User: Which surface of the copper chaperone CopZ, from Lactobacillales, does this antibody Fv cover?

Target: MKETFTVNRMTCKHCAARVEEGINTLEGIQKVKVNLKKNQATVKFDESTVDLETIKNKVKETGYEVEV

Starting design: VH: QVQLQQSGPRLVRPSQTLSLTCAISGDSVGSDMAGWSWIRQSPSRGLEWLGRTVYKGIWLNDYAVSVKSRITVNPDTSRNQFTLQLNSVTPEDTALYYCARHFNDDEGSSEALHYWGQGTLVTVSS VL: QSALTQPASVSGSPGQSITISCTGTSSDVGALKFVSWYQQHPDKAPKVLLYEASKRASGVSSRFSGSKSGNTASLTISGLQAEDQADYHCSSVIDGDSLVFGGGTKLTVL

Predicted complex (target, then binder):
Amino acid sequence: MKETFTVNRMTCKHCAARVEEGINTLEGIQKVKVNLKKNQATVKFDESTVDLETIKNKVKETGYEVEV
Amino acid sequence: QVQLQQSGPRLVRPSQTLSLTCAISGDSVGSDMAGWSWIRQSPSRGLEWLGRTVYKGIWLNDYAVSVKSRITVNPDTSRNQFTLQLNSVTPEDTALYYCARHFNDDEGSSEALHYWGQGTLVTVSS
Amino acid sequence: QSALTQPASVSGSPGQSITISCTGTSSDVGALKFVSWYQQHPDKAPKVLLYEASKRASGVSSRFSGSKSGNTASLTISGLQAEDQADYHCSSVIDGDSLVFGGGTKLTVL
């Protein structure tokens, strides 16, 4: 499954790297791409192992805002 | 070319608020994703990053834990400057203060500090 | 206390190469990807040399190069010149997007 969602408050490349690293700690993640300039994360994942809500919550735990 | 010109008092009394201004030419403080920081330097602690403001649709601030309860960094788009406000100073806040602009490349803003102001030596003493 | 450790001083002769280390704690290891290096001459503001461990800032001589391995980043200066005598600072990013500096290294060119 592939989903794109908004991630706010990323100000620099380190912010984007933290989001990617955070998401990649979850089992079932196949690919993560963060576009710093567009405030977007795109995630490819196995929906039988992880869901989008868990992925979004991980981003919030890392310290950034996620739009519904 | 971006240039940063600092101004502000060089002597501040203990318990007062230290206020410094960094005027910007060759760029806008409100440029998308441009980062603007304050740093200080003292013999005992070396270089210390204090805080940063960045515009990304809204103003986003980050502050060093050591000063977070006392610091405010304020952008001013009408004067094209940003300020440091450090409350309740003690002699331990005596330092050479710098403002700086973060390096920006094709992929976005870097943590690296590309342009620096000339420095302002602030003494906190009775 | 700084989370980044640098040697207090290093020295070298004109024409030689020297390396300055910047060692982080375990929480800083991933952040070594975002290490920057600065040169500071007496009474001057720091000048950025390298960012993201190994990328040279515009106008910086190729004599300055950077690398990282494990939790240590390194600045190498080849073909030392008298004007390289300065203080050198590393910086990195820690949790919460805070910038931290190493304690600085005084380079003497003999």
């Amino acid at each position: 499954m592939k989903e794109t969602f908004t991630v706010n408050r990323m100000t620099c490349k380190h912010c984007a790297a933290r989001v990617e690293e955070g998401i990649n700690t979850l089992e079932g993640i196949q690919k993560v791409k963060v576009n710093l300039k567009k405030n977007q994360a795109t995630v490819k994942f196995d929906e039988s192992t992880v869901d989008l809500e868990t992925i979004k919550n991980k981003v919030k735990e890392t310290g950034y805002e996620v739009e519904v | 070319q971006v240039q940063l010109q600092q101004s502000g008092p060089r002597l501040v009394r203990p318990s007062q608020t230290l206020s410094l201004t960094c005027a910007i030419s060759g760029d806008s403080v409100g440029s998308d994703m441009a980062g603007w920081s304050w740093i200080r330097q003292s013999p005992s602690r070396g270089l210390e990053w204090l805080g940063r403001t960045v515009y990304k649709g809204i103003w986003l601030n980050d502050y060093a834990v050591s000063v977070k309860s006392r610091i405010t960094v304020n952008p001013d788009t009408s004067r094209n400057q940003f300020t440091l406000q450090l409350n309740s100073v003690t002699p331990e806040d005596t330092a050479l203060y710098y403002c700086a602009r973060h390096f920006n490349d094709d992929e976005g803003s870097s943590e690296a500090l590309h342009y620096w102001g000339q420095g302002t030596l602030v003494t906190v003493s009775s | 206390q700084s989370a980044l450790t640098q040697p207090a001083s290093v020295s070298g002769s004109p024409g030689q190469s020297i390396t300055i280390s910047c060692t982080g704690t375990s929480s800083d290891v991933g952040a070594l990807k975002f290490v920057s290096w600065y040169q500071q001459h007496p009474d001057k503001a720091p000048k950025v040399l390298l960012y993201e461990a190994s990328k040279r800032a515009s106008g910086v001589s190729s004599r300055f190069s950077g690398s990282k391995s494990g939790n240590t980043a390194s600045l190498t200066i080849s073909g030392l010149q008298a004007e390289d005598q300065a203080d050198y600072h590393c910086s990195s990013v820690i949790d919460g997007d805070s910038l931290v500096f190493g304690g600085g290294t005084k380079l003497t060119v003999l």

Model: It covers the loop from Arg9 to Cys12, the helix that follows with Lys13, His14 and Ala17, and the nearby Leu36, Lys37, Asn39 and Tyr64. Binder residues are marked HC or LC for heavy or light chain and numbered sequentially along each chain; unmarked residues belong to CopZ. All structures and binding effects here are a prediction model's plausible guesses, not measurements.

User: What does HC p.Leu60Arg do?

Model: Predicted binding is reduced, so the parent sequence, meaning the best so far, stays. HC Leu60 in CDR-H2 rests against Arg9 and Thr11. The variant cannot be placed reliably, so repulsion between the new arginine and Arg9 is only a possibility.

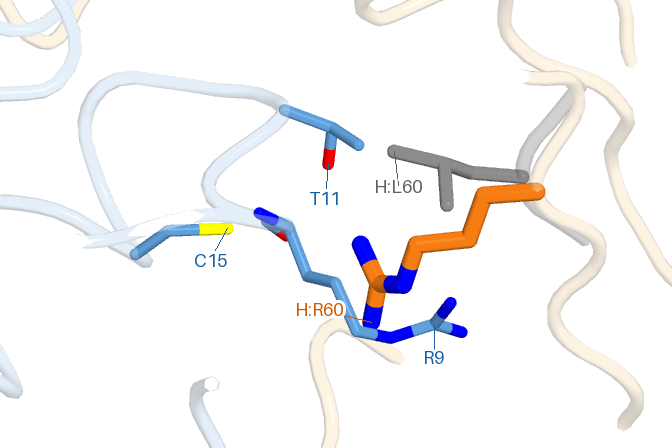
HC p.Leu60Arg overlaid on the parent's pose near Arg9, Thr11 and Cys15, with the old side chain gray, the new one orange and target residues blue. Dashes in these pictures mark polar contacts in a single prediction; the discussion ignores those that don't recur across predictions.

User: And HC p.Ser109Met?

Model: Predicted affinity is higher, and the swap is kept. This CDR-H3 position retains its backbone hydrogen bond with Lys13, while methionine adds contact with Thr11 and Cys12. That flexible, nonpolar cover apparently outweighs HC Glu111 losing its packing against Cys12 and His14.

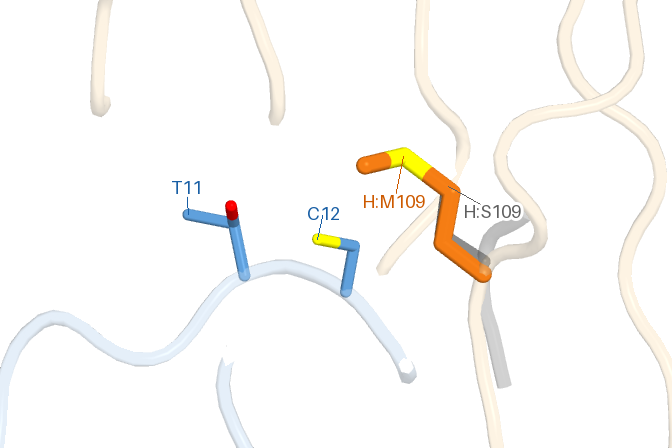
HC p.Ser109Met beside Thr11 and Cys12.

User: What about HC p.Gly108Glu with LC p.Gly96Ser?

Model: The pair is much less likely to bind, by the model, and is dropped. HC Gly108 grazes Lys13, Leu36 and Lys37, and the backbone of LC Gly96 in CDR-L3 hydrogen-bonds to His14. The variant has no dependable structure, and this round cannot separate the swaps.

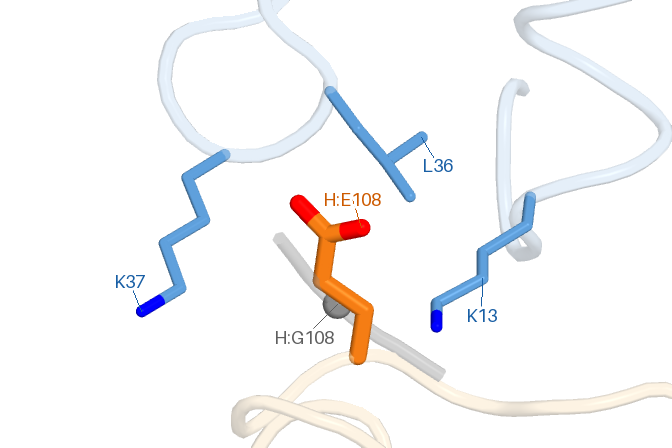
HC p.Gly108Glu near Lys13, Leu36 and Lys37.

User: And HC p.Gly108Glu alone?

Model: Predicted binding is again greatly reduced, so this swap suffices and is left out. The pose is again uncertain. Although the nearby target lysines might seem to welcome an acid, the loop may need glycine's small size or backbone freedom.

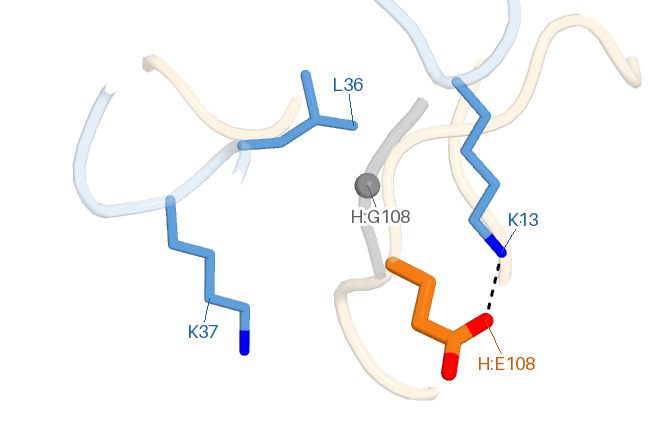
HC p.Gly108Glu with Lys13, Leu36 and Lys37.

User: How does LC p.Gly30Leu fare?

Model: It is predicted to boost binding and joins the parent sequence. Glycine at this CDR-L1 position makes no consistent contact, whereas leucine lies against His14, Ala17, Arg18 and Glu21. It probably helps by covering the alanine and the carbon portions of its neighbors on the helix.

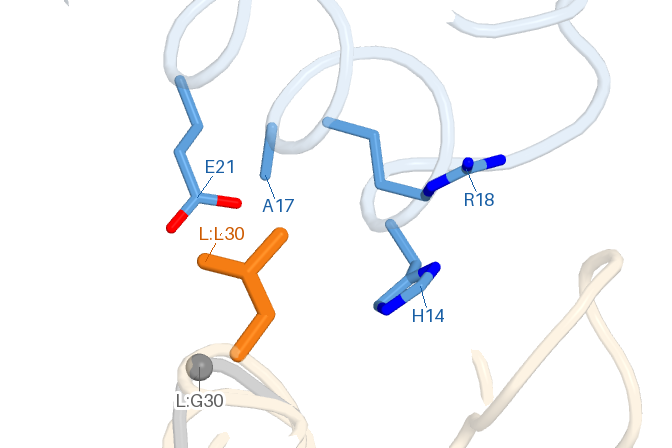
LC p.Gly30Leu beside His14, Ala17, Arg18 and Glu21.

User: What happens with HC p.Lys56Leu?

Model: Predicted affinity is far lower, so lysine stays. From CDR-H2, it hydrogen-bonds to Asn39 and the backbones of Met10 and Leu36. Leucine only leans on Thr11, and its side chain cannot donate the bonds that seem to anchor this loop.

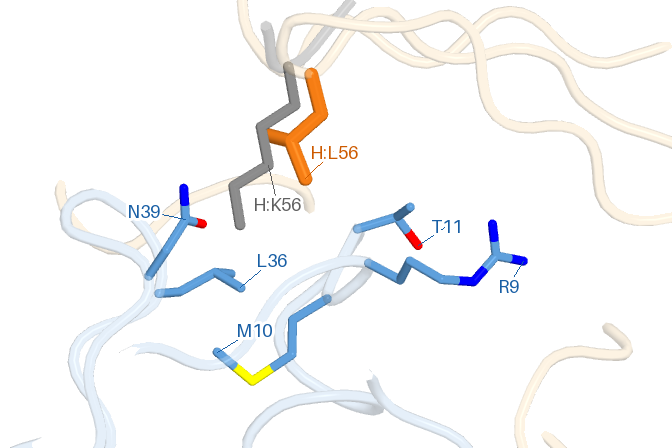
HC p.Lys56Leu among Arg9, Met10, Thr11, Leu36 and Asn39.

User: And HC p.Leu60Tyr?

Model: Predicted binding is improved, and tyrosine is carried forward. It meets Arg9 and Thr11 as leucine does, while HC Asp105 gains packing against Lys13. The flat ring may suit the arginine better, though the unchanged partners leave that open.

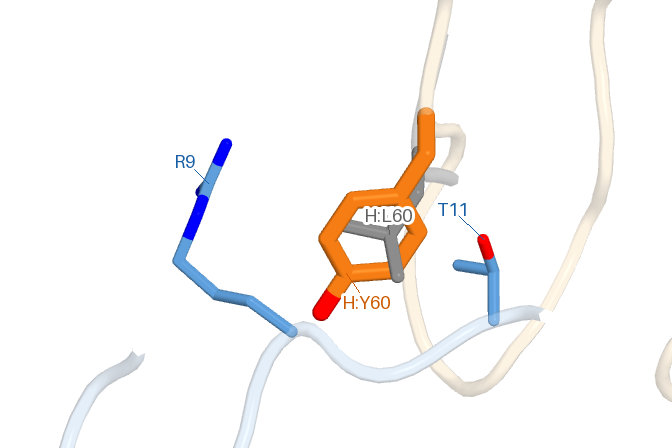
HC p.Leu60Tyr beside Arg9 and Thr11.

User: What about HC p.Ser110Thr with LC p.Asp95Gly?

Model: This design is more likely to bind, by the model, and both swaps enter the parent sequence. HC position 110 only skims Lys13 either way. LC position 95 trades a salt bridge with Arg18 for faint contact with His14. Elsewhere, HC Glu107 settles against Lys13 and LC Val29 against Glu21. The loops may fit better, but neither swap can be credited alone.

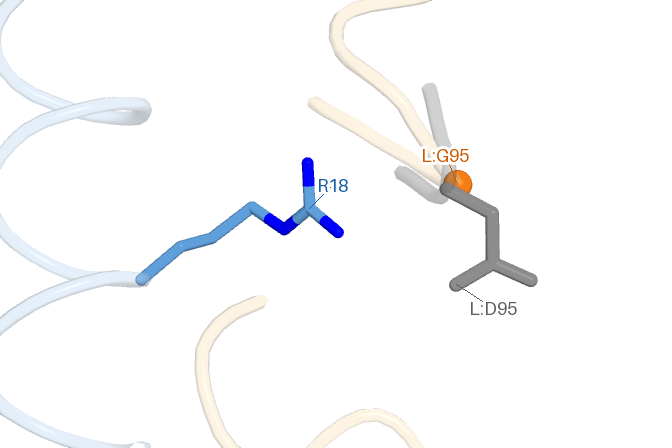
LC p.Asp95Gly near Arg18.

User: What does LC p.Asp97Tyr do?

Model: Predicted binding is essentially unchanged, and aspartate stays. Its hydrogen bond from CDR-L3 to His14 disappears, and tyrosine finds no lasting contact, which suggests that the bond contributes little.

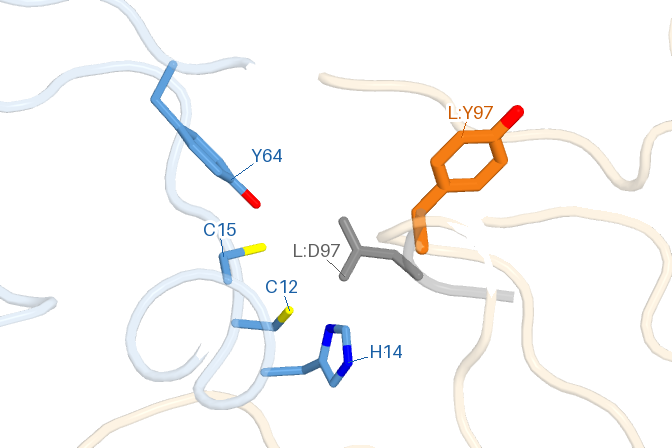
LC p.Asp97Tyr near Cys12, His14, Cys15 and Tyr64.

User: And HC p.Lys56Ile with HC p.Met109Ile?

Model: Together they are predicted to diminish binding sharply, and neither is kept. HC Ile109 preserves the Cys12 contact and the backbone bond with Lys13. HC Ile56 touches Thr11 but loses the bonds to Met10, Leu36 and Asn39. That resembles the leucine round at this position, making it the likelier cause.

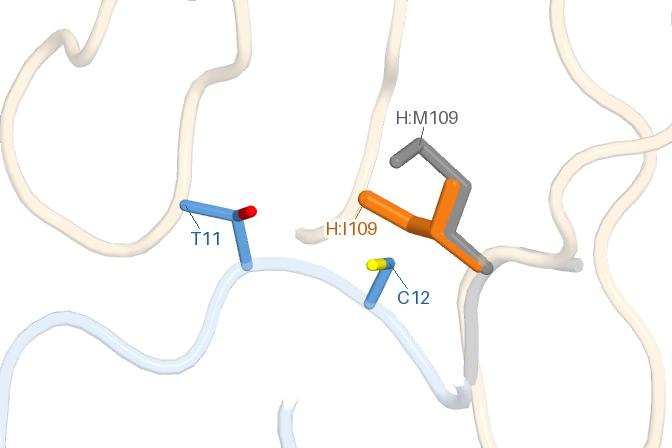
HC p.Met109Ile beside Thr11 and Cys12.

User: How about HC p.Asp105Val?

Model: Predicted affinity is much lower, so the parent sequence stands. This CDR-H3 aspartate lies against Lys13 and forms a salt bridge with it. Valine hardly reaches the lysine and has no charge to offer, which probably explains the loss.

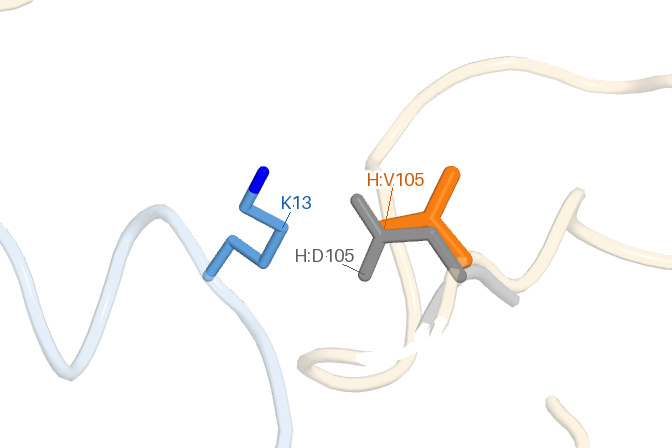
HC p.Asp105Val beside Lys13.

User: What comes of HC p.Gly108Ile with HC p.Met109Tyr?

Model: Predicted binding is strongly reduced, and both are discarded. HC Ile108 retains only a light touch on Lys13. HC Tyr109 keeps the backbone bond but contacts Leu36 and Lys37 instead of Cys12. HC Met33 and HC Lys56 gain contact with Thr11, while HC Glu107 loses Lys13 and LC Val29 loses Glu21. Replacing glycine may distort the loop, though tyrosine could contribute.

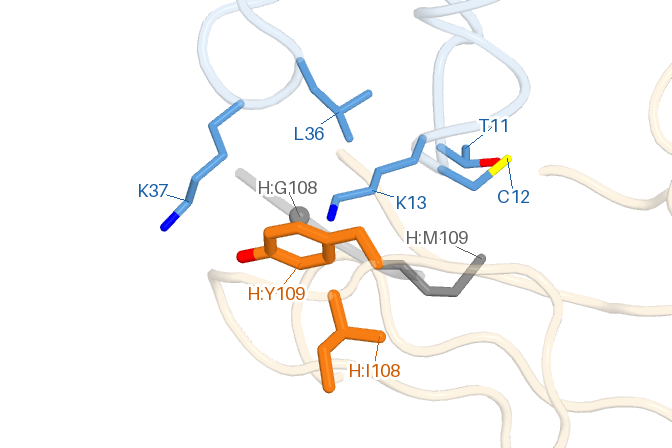
HC p.Met109Tyr and HC p.Gly108Ile among Thr11, Cys12, Lys13, Leu36 and Lys37.

User: And HC p.Asp105Leu with LC p.Phe34Met?

Model: By the model, this pair is far less likely to bind, and it is set aside. Leucine merely brushes Lys13 and Lys37, and the salt bridges to Lys13 from HC positions 105 and 107 vanish. In CDR-L1, phenylalanine spans Lys13, His14 and Ala17, but methionine reaches only Lys13. Losing the aspartate may be enough, so the ring's own worth is unresolved.

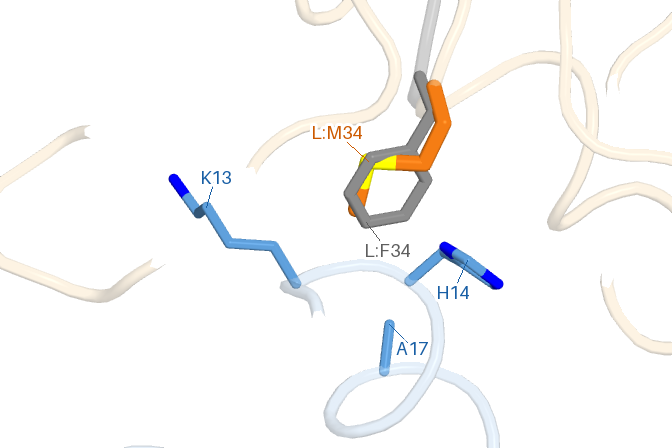
LC p.Phe34Met beside Lys13, His14 and Ala17.

User: What about HC p.Glu107Trp with HC p.Met109Phe?

Model: Predicted affinity is far lower, and neither is adopted. Tryptophan still lies against Lys13, without the salt bridge. Phenylalanine keeps methionine's contacts and adds Thr11, while LC Val29 loses Glu21. The rings may be too bulky for CDR-H3, but the contacts give no clear cause.

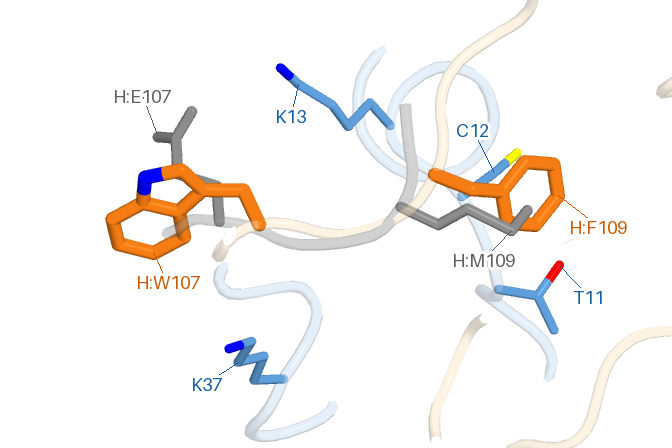
HC p.Met109Phe and HC p.Glu107Trp near Thr11, Cys12, Lys13 and Lys37.

User: How does HC p.Glu107Gln fare?

Model: Predicted affinity is about level, so glutamate remains. Glutamine has a similar shape and still rests on Lys13 without a charge, suggesting that this salt bridge is dispensable.

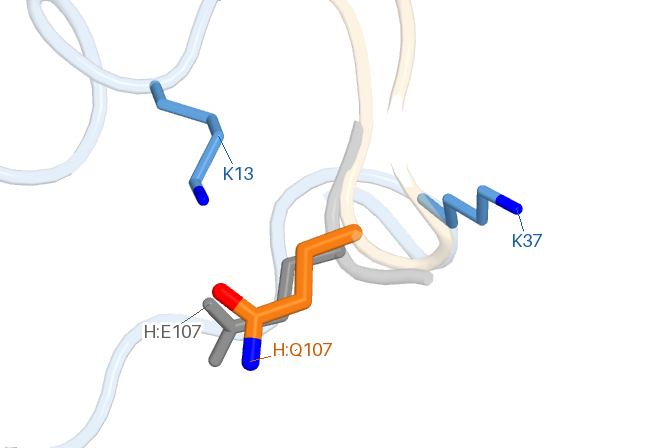
HC p.Glu107Gln near Lys13 and Lys37.

User: And HC p.Glu107Ala?

Model: Predicted binding is roughly unchanged, and the parent sequence holds. Even alanine keeps contact with Lys13, without the salt bridge. The missing charge is therefore unlikely to explain the tryptophan and phenylalanine round.

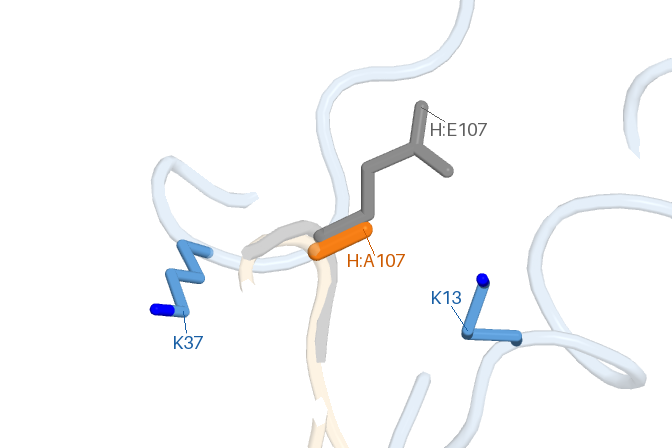
HC p.Glu107Ala near Lys13 and Lys37.

User: What happens with HC p.Met109Tyr and LC p.Leu30Ile?

Model: They are predicted to diminish binding greatly and are not kept. Tyrosine retains methionine's contacts and both touches and hydrogen-bonds to Thr11, but HC Glu107 parts from Lys13. Isoleucine holds Ala17 and Arg18 while exchanging His14 for Glu21. A ring at HC position 109 is again a suspect, though the altered branching at LC position 30 could also matter.

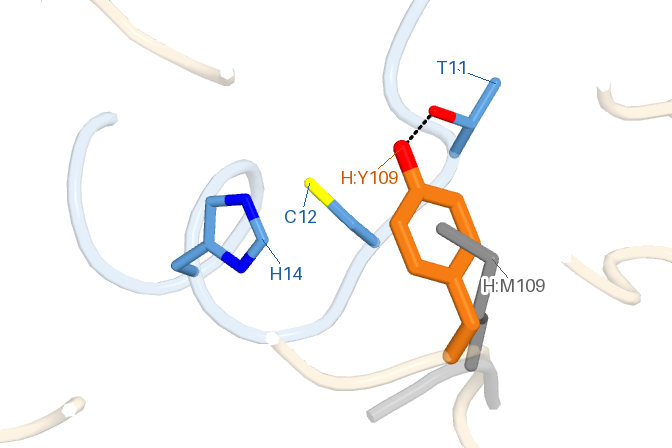
HC p.Met109Tyr beside Thr11, Cys12 and His14.

User: And HC p.Val54Tyr?

Model: Predicted binding is much reduced, so valine stays. Either residue contacts Thr11 from CDR-H2, and HC Glu111 gains contact with Cys12. The contacts do not explain the drop; perhaps the space suits only a small side chain.

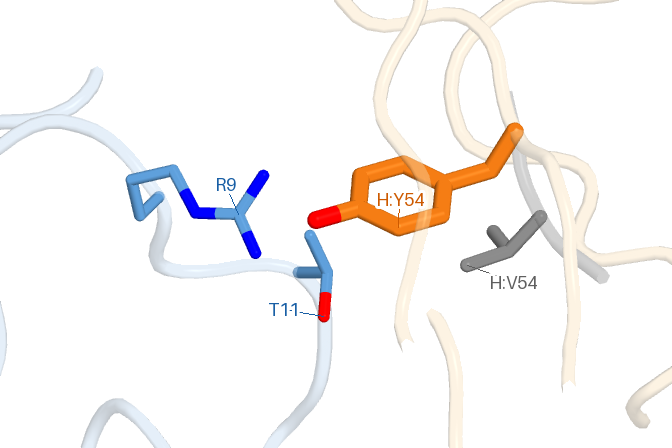
HC p.Val54Tyr near Arg9 and Thr11.

User: Which design comes out best overall?

Model: It carries HC p.Leu60Tyr, HC p.Ser109Met, HC p.Ser110Thr, LC p.Gly30Leu and LC p.Asp95Gly. Its predicted affinity is far higher than the starting design's, and its interface is modelled with confidence.

Final design: VH: QVQLQQSGPRLVRPSQTLSLTCAISGDSVGSDMAGWSWIRQSPSRGLEWLGRTVYKGIWYNDYAVSVKSRITVNPDTSRNQFTLQLNSVTPEDTALYYCARHFNDDEGMTEALHYWGQGTLVTVSS VL: QSALTQPASVSGSPGQSITISCTGTSSDVLALKFVSWYQQHPDKAPKVLLYEASKRASGVSSRFSGSKSGNTASLTISGLQAEDQADYHCSSVIGGDSLVFGGGTKLTVL

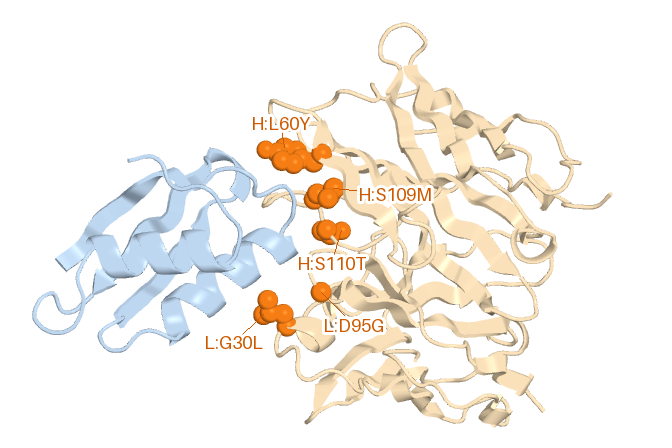
The whole final complex, with CopZ pale blue, the binder pale orange and side chains that differ from the start as orange spheres.

User: What does this target want from a binder?

Model: The predictions favor specific polar anchors: lysine at HC 56 to bond with Met10, Leu36 and Asn39, and aspartate at HC 105 to pair with Lys13. Around these they favor fitted packing, with methionine at HC 109 over Cys12, tyrosine at HC 60 against Arg9 and Thr11, compact valine at HC 54, and leucine at LC 30 along the helix. LC Phe34 also covers that helix, though its contribution is never isolated.

Not every polar contact appears to count, since the charge of HC Glu107 and the hydrogen bond of LC Asp97 can each go at little predicted cost. The predictions disfavor hydrophobic replacements for the anchors, arginine at HC 60, tyrosine at HC 54 and a sizable side chain in place of HC Gly108. They also caution against aromatic rings at HC 109, although those appear only alongside other swaps.